# Tuning a minibinder against a bacterial UPF0033 domain

The starting design is a helical minibinder of 92 residues that rests its second and third helices against a bacterial UPF0033 domain-containing protein.

Target: MKVNYRLDFRGSITPITLLKVTQMIMKMAPDEVIEIQGSDLDAKQDLFRVLPESSYELISVDITDNKGSGSFYRILLKKRA

Starting binder: NSAEELKAYALSFLKNAKKKIRKLKRKVSKNPNAKKVLDALDALIDFIEKVEKIIKKYDSADDEEFEELIDLSMDGTDILIAMLLPEAEKNQ

The binder's Phe47, Leu44, Leu72, Ile79, Leu80 and Met83 cover a largely nonpolar target surface that includes Pro15, Leu18, Leu19, Val50 and Pro52. Around it, the binder's Lys36, Lys50 and Glu68 form salt bridges with the target's Glu53, Asp46 and Lys20, respectively.

Every structure here, and every gain, loss or tie in binding, is a computed estimate rather than a measurement. Each trial mutates the best binder so far, called the parent, and is compared with it.

## L72V and L80W

Both leucines are on binder helix 3. Leu72 touches the target's Ile16, Leu19, Lys20 and Gln23, and Leu80 its Leu18, Thr22 and Val50. What do L72V and L80W do to binding?

They greatly weaken predicted binding, and the complex can no longer be modelled reliably. Tryptophan may be too bulky or valine too short, but the two effects cannot be separated.

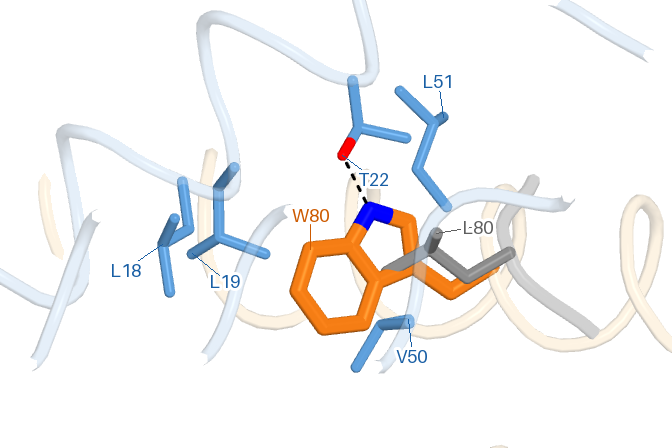
L80W near the target's Leu18, Thr22 and Val50, with the old side chain gray, the new one orange and target residues blue. Only one of the repeated predictions is pictured each time, with dashes for its possible hydrogen bonds; the text goes by what most predictions agree on, which may be fewer bonds.

## A40S and I54N

On binder helix 2, Ala40 grazes the target's Arg49 and Val50, while Ile54 rests on its Pro15. How does the A40S/I54N variant compare with the parent?

It is predicted to bind better and becomes the new parent. Ser40 hydrogen-bonds to the backbone of the target's Arg49, and Asn54 keeps the proline contact. A small hydroxyl finding a backbone partner is a plausible source of the gain, though either mutation could contribute.

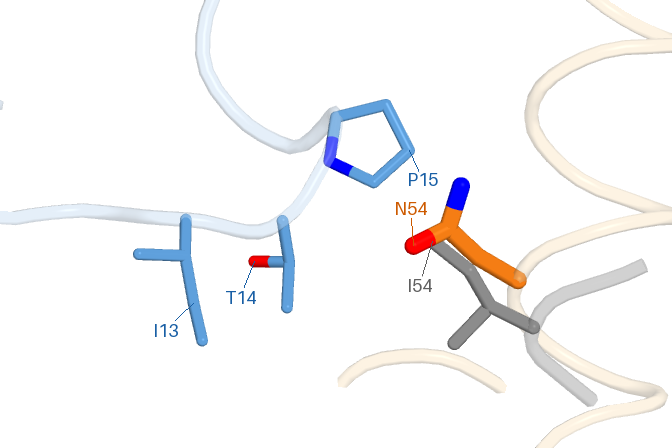
I54N beside the target's Ile13, Thr14 and Pro15.

## L80A and E87K

The binder's Leu80 sits against the target's Leu18, Thr22 and Val50, and Glu87, further along helix 3, hydrogen-bonds to the target's Ser54. Should the L80A/E87K variant bind worse than the parent?

Yes, far worse, by the prediction. Ala80 hardly reaches Thr22, and Lys87 only brushes the target's Pro52 and Ser54. Lost nonpolar packing and the missing hydrogen bond may both matter.

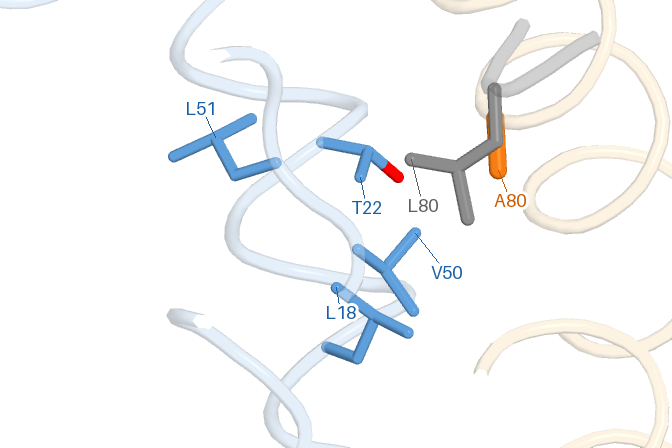
L80A with the target's Leu18, Thr22, Val50 and Leu51.

## L44M and F47Y

On binder helix 2, Leu44 contacts the target's Val50, and Phe47 its Pro15, Leu18, Leu19 and Asp46. How do L44M and F47Y affect binding?

They impair it in the model. Met44 still meets Val50, and Tyr47 hydrogen-bonds to the backbone of Pro15 while keeping the other contacts. However, the binder's Ser40 loses its backbone hydrogen bond, so the pair may simply trade one interaction for another at some cost in fit.

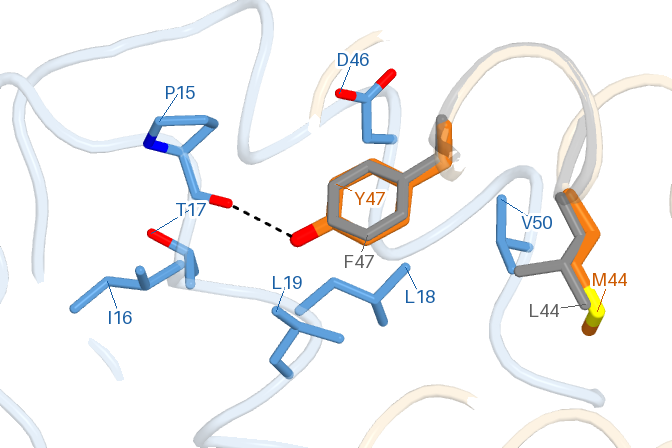
F47Y and L44M among the target's Pro15, Leu18, Leu19, Asp46 and Val50.

## F47V and N54V

The binder's Phe47 and Asn54 both touch the target's Pro15, and the ring also reaches Leu18, Leu19 and Asp46. What do F47V and N54V do to binding?

Nothing notable: predicted binding holds steady, and the parent stays. Val54 rests on Pro15, but Val47 retains only Leu18 and Asp46, and the binder's Lys36 and Glu68 lose their salt bridges. The contacts do not explain the tie, which suggests that neither the ring nor those bridges are indispensable.

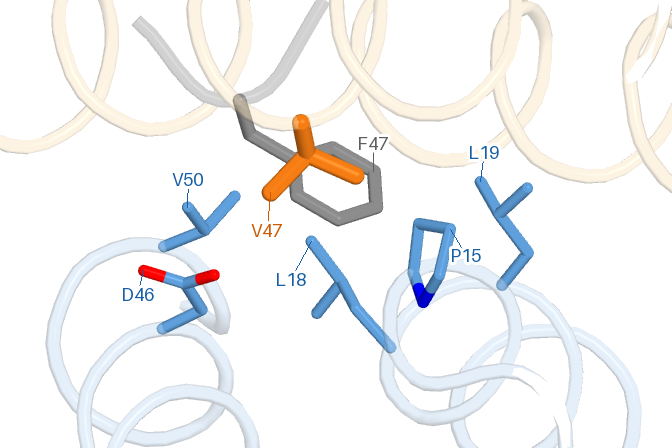
F47V facing the target's Pro15, Leu18, Leu19 and Asp46.

## S73V and E87V

On binder helix 3, Ser73 lightly touches the target's Leu19, and Glu87 hydrogen-bonds to its Ser54. How does the S73V/E87V variant measure up?

Its predicted affinity falls short of the parent's. Val73 gains packing against the target's Ile16, but Val87 cannot hydrogen-bond through its side chain, and the binder's Glu68 loses its bridge to the target's Lys20. The polar losses may outweigh the added packing.

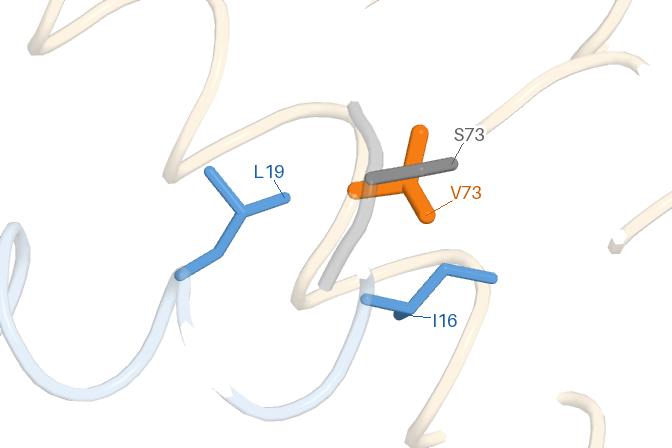
S73V next to the target's Ile16 and Leu19.

## L11D and D46E

Leu11, on binder helix 1, has no lasting contact with the target, and the binder's Asp46, on helix 2, scarcely reaches the target's Arg49. Should L11D with D46E bind worse than the parent?

No, it is expected to bind better, and both mutations are carried forward. Glu46 and the binder's Asp39 now form salt bridges with Arg49, although the binder's Leu72 slips off the target's Gln23. Glutamate's extra methylene probably brings the charge within reach. Asp11 stays away from the interface, but an indirect contribution cannot be excluded.

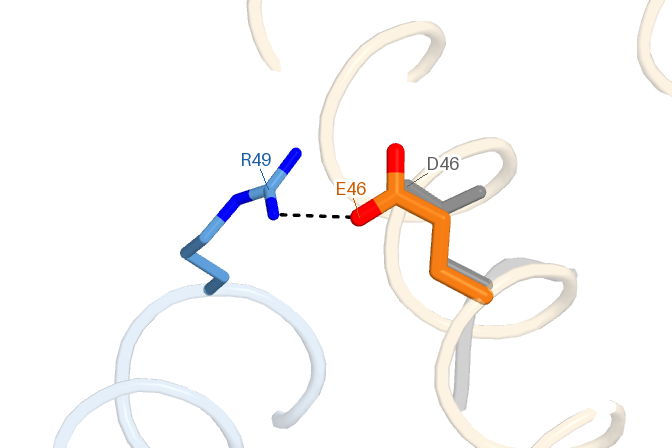
D46E beside the target's Arg49.

## E46R and L80M

The binder's Glu46 pairs with the target's Arg49, and Leu80 lies against the target's Leu18, Thr22 and Val50. What is the effect of E46R and L80M?

Computed binding drops sharply. Met80 keeps the leucine's partners, but Arg46 finds no stable contact, and the binder's Asp39 loses its bridge too. Repulsion between the arginines is a likely cause, though methionine may also fit less well.

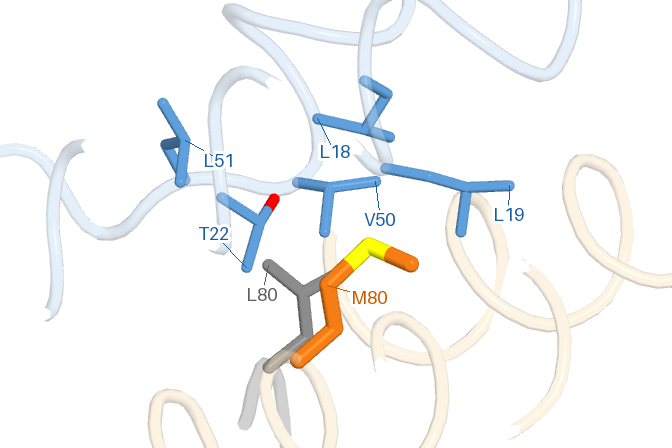
L80M with the target's Leu18, Thr22 and Val50.

## L69F

Leu69, on binder helix 3, touches Thr14 in a target loop. What does L69F do to binding?

It strengthens predicted binding, and this variant becomes the parent. Phe69 spans the target's Thr14, Pro15 and Ile16, and the binder's Leu72 regains Gln23. The broad ring appears to cover this patch more fully, outweighing the loss of the bridge from the binder's Glu68 to the target's Lys20.

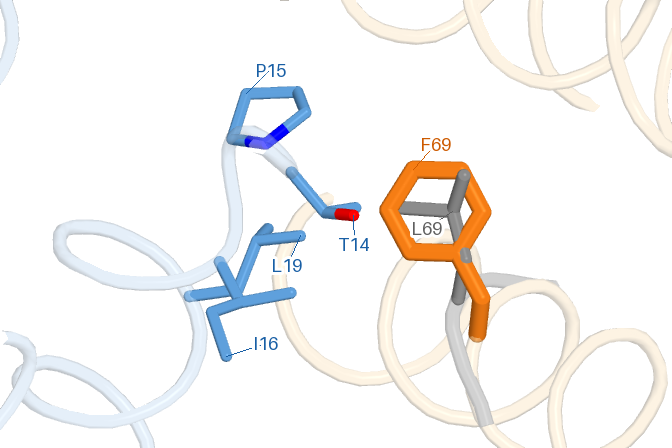
L69F alongside the target's Thr14, Pro15 and Ile16.

## S73A

The binder's Ser73 makes only glancing contact with the target's Leu19. How does the S73A variant compare with the parent?

It matches the parent closely in predicted affinity, and serine is kept. Ala73 touches Leu19 just as lightly, so the hydroxyl seems to add little.

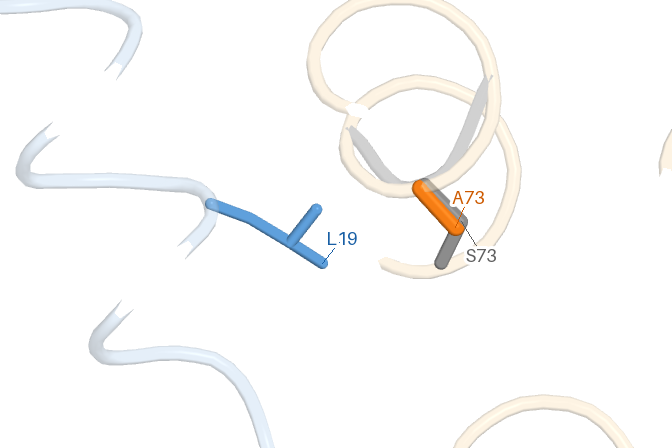
S73A near the target's Leu19.

## D39W and L44V

On binder helix 2, Asp39 forms a salt bridge with the target's Arg49, and Leu44 leans on its Val50. Should the D39W/L44V variant bind worse?

Yes, the model puts it far below the parent. Trp39 lies against Arg49 without the charge pairing, while the shorter Val44 still touches Val50. Either the lost bridge or a looser nonpolar fit could be responsible.

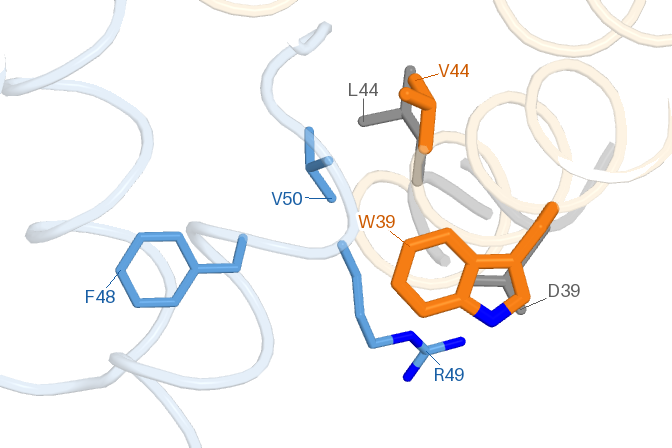
D39W and L44V by the target's Phe48, Arg49 and Val50.

## K36L and N54L

On binder helix 2, Lys36 rests against the target's Glu53, and Asn54 against its Pro15. How do K36L and N54L affect binding?

They severely impair it in the prediction. Leu36 loses steady contact, while Leu54 stays on Pro15 and the binder's Val51 joins it. Removing a positive charge near Glu53 may hurt, or leucine may sit awkwardly by the proline.

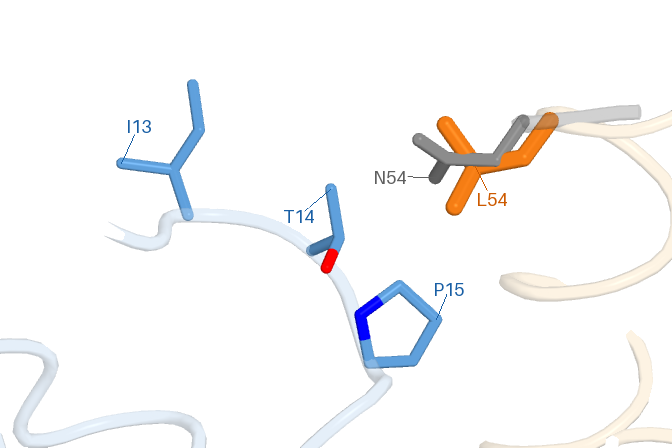
N54L beside the target's Ile13, Thr14 and Pro15.

## V51Y and M83I

The binder's Val51, on helix 2, skims the target's Leu19, while Met83, on helix 3, contacts the target's Leu51 and Pro52. What do V51Y and M83I do to binding?

They weaken predicted binding greatly. Tyr51 packs against the target's Pro15 and Leu19 and hydrogen-bonds to the proline's backbone, and the binder's Glu68 regains its bridge. But Ile83 keeps only Pro52, and the binder's Lys36 leaves Glu53. Isoleucine may lack methionine's reach, or tyrosine may crowd the interface.

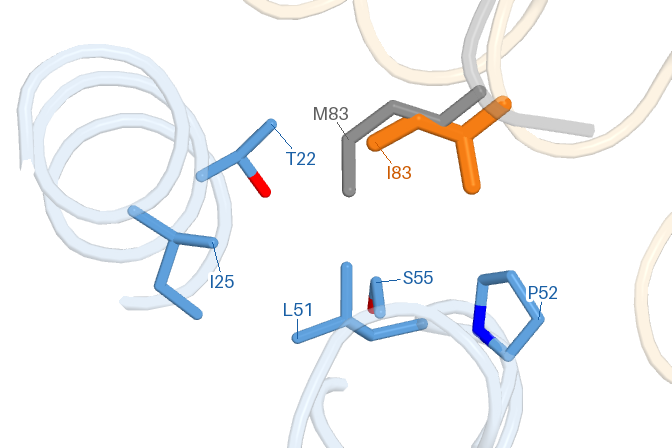
M83I near the target's Ile25, Leu51 and Pro52.

## S40W and D75T

The binder's Ser40 hydrogen-bonds to the backbone of the target's Arg49, and Asp75, on helix 3, to the target's Gln23. How does the S40W/D75T variant compare with the parent?

It falls far short in predicted affinity. Trp40 lies against the target's Pro52, Thr75 hardly touches Gln23, and both hydrogen bonds disappear. The binder's Glu87 also loses its hydrogen bond and Lys36 its contact, though Glu68 recovers its bridge. The bulky ring may be displacing this edge of the interface.

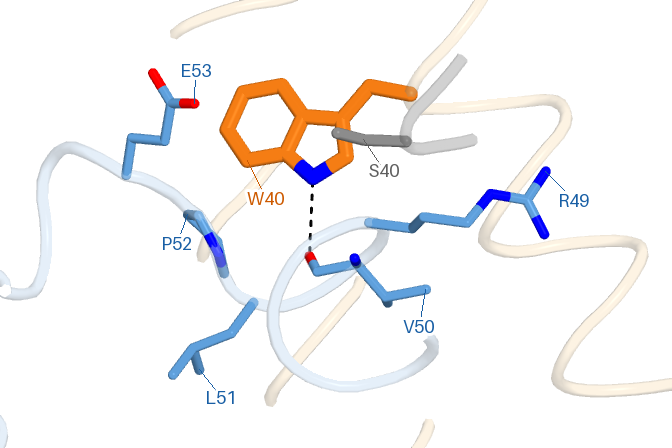
S40W along the target's Arg49, Val50, Pro52 and Glu53.

## L44V

The binder's Leu44 contacts the target's Val50. Should L44V on its own bind worse than the parent?

Yes, much worse, according to the model. Val44 still touches Val50, so the contacts alone do not explain the drop. Valine is shorter and less suited to helices, which may spoil the fit. This mutation could account for the earlier D39W/L44V result, leaving the cost of D39W uncertain.

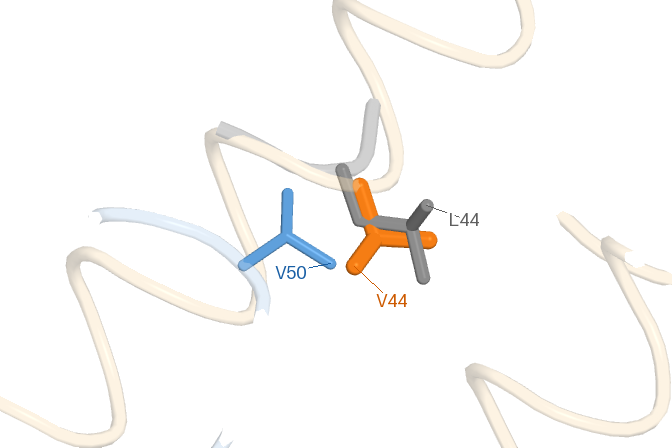
L44V opposite the target's Val50.

## F47N and G76V

The binder's Phe47 covers the target's Pro15, Leu18, Leu19 and Asp46, while Gly76, on helix 3, barely meets the target's Leu19 and Thr22. What is the effect of F47N and G76V?

Predicted binding declines. Asn47 keeps only Leu18, and Val76 presses against Leu19 and Thr22. The binder's Asp75 loses its hydrogen bond, its Ile79 and Lys36 lose packing, and its Glu46 nears the target's like-charged Asp46. A polar amide may suit this nonpolar patch poorly, or the added valine may push helix 3 outward.

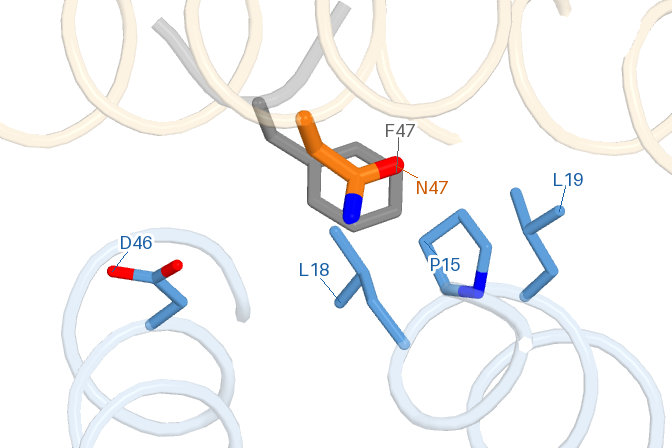
F47N facing the target's Pro15, Leu18, Leu19 and Asp46.

## M83E and L84S

On binder helix 3, Met83 and Leu84 both contact the target's Pro52, and Met83 also reaches its Leu51. What do M83E and L84S do to binding?

They weaken it in the model. Glu83 keeps only Pro52, which Ser84 barely reaches, and the binder's Glu87 loses its hydrogen bond and Lys36 its contact. Polar side chains probably cover this nonpolar loop less well.

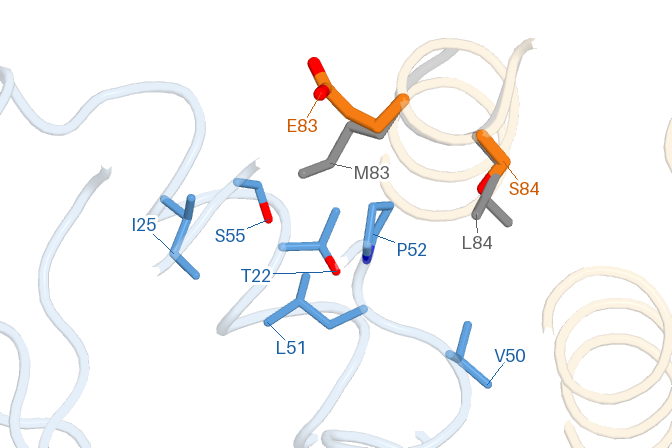
M83E and L84S around the target's Leu51 and Pro52.

## N54D

The binder's Asn54 rests on the target's Pro15. How does the N54D variant compare with the parent?

It is predicted to bind less well, although Asp54 keeps the contact and the binder's Glu68 regains its bridge. The shapes are nearly identical, so the likely cost is a negative charge against the nonpolar proline.

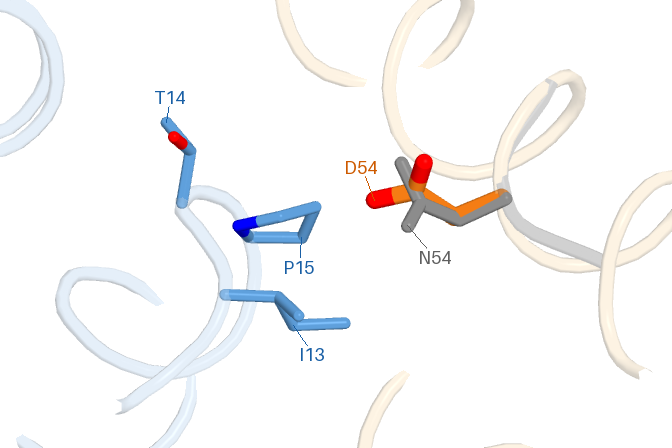
N54D beside the target's Ile13, Thr14 and Pro15.

## K50M

The binder's Lys50, on helix 2, forms a salt bridge with the target's Asp46. Should K50M bind worse than the parent?

Yes, far worse by the prediction. Met50 gives up the bridge and lies against the target's Thr14 and Pro15 instead. Methionine resembles lysine in length, so the missing positive charge is the probable cause.

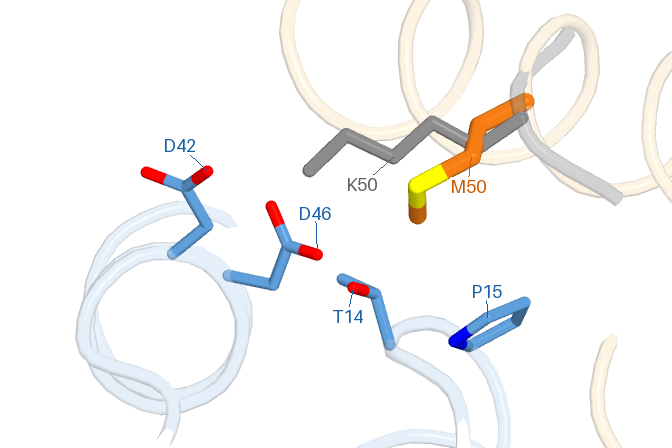
K50M with the target's Thr14, Pro15, Asp42 and Asp46.

## The resulting design

The best design carries L11D, A40S, D46E, I54N and L69F. It is predicted to bind far better than the start, with a confidently modelled interface.

Final binder: NSAEELKAYADSFLKNAKKKIRKLKRKVSKNPNAKKVLDSLDALIEFIEKVEKNIKKYDSADDEEFEEFIDLSMDGTDILIAMLLPEAEKNQ

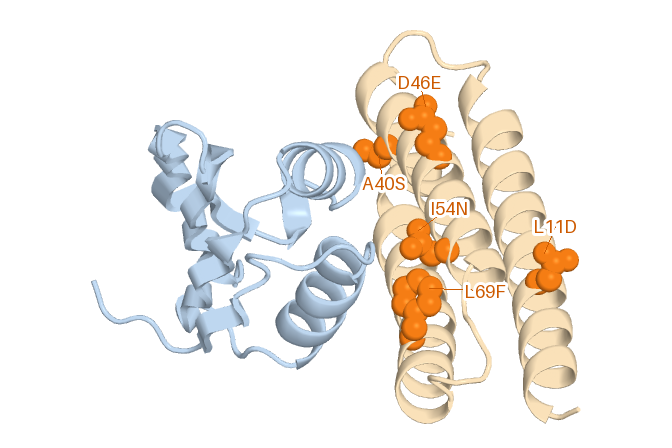
The final complex, with the target pale blue, the binder pale orange and side chains that differ from the start as orange spheres.

## What this target wants

The predictions favor a nonpolar core with well-matched shapes. Single mutations support leucine at binder position 44, against the target's Val50, and phenylalanine at 69, over its Thr14, Pro15 and Ile16. Paired mutations suggest keeping the binder's Leu72, Leu80, Met83 and Leu84. Position 47 appears to tolerate a smaller nonpolar residue, at least alongside N54V, and 73 accepts serine or alanine.

Around that core, they most clearly favor the binder's Lys50 opposite the target's Asp46. With less direct evidence, they favor acids at binder positions 39 and 46 for the target's Arg49, a small serine at 40 for that arginine's backbone, and hydrogen-bond partners at 75 and 87 for the target's Gln23 and Ser54. The bridge from the binder's Glu68 seems optional.

The predictions argue against valine at binder position 44, a negative charge at 54 and an uncharged residue at 50. More tentatively, they discourage a positive charge at 46 and bulky rings at 40, 51 or 80. An added contact is no sure gain if it disturbs those already in place.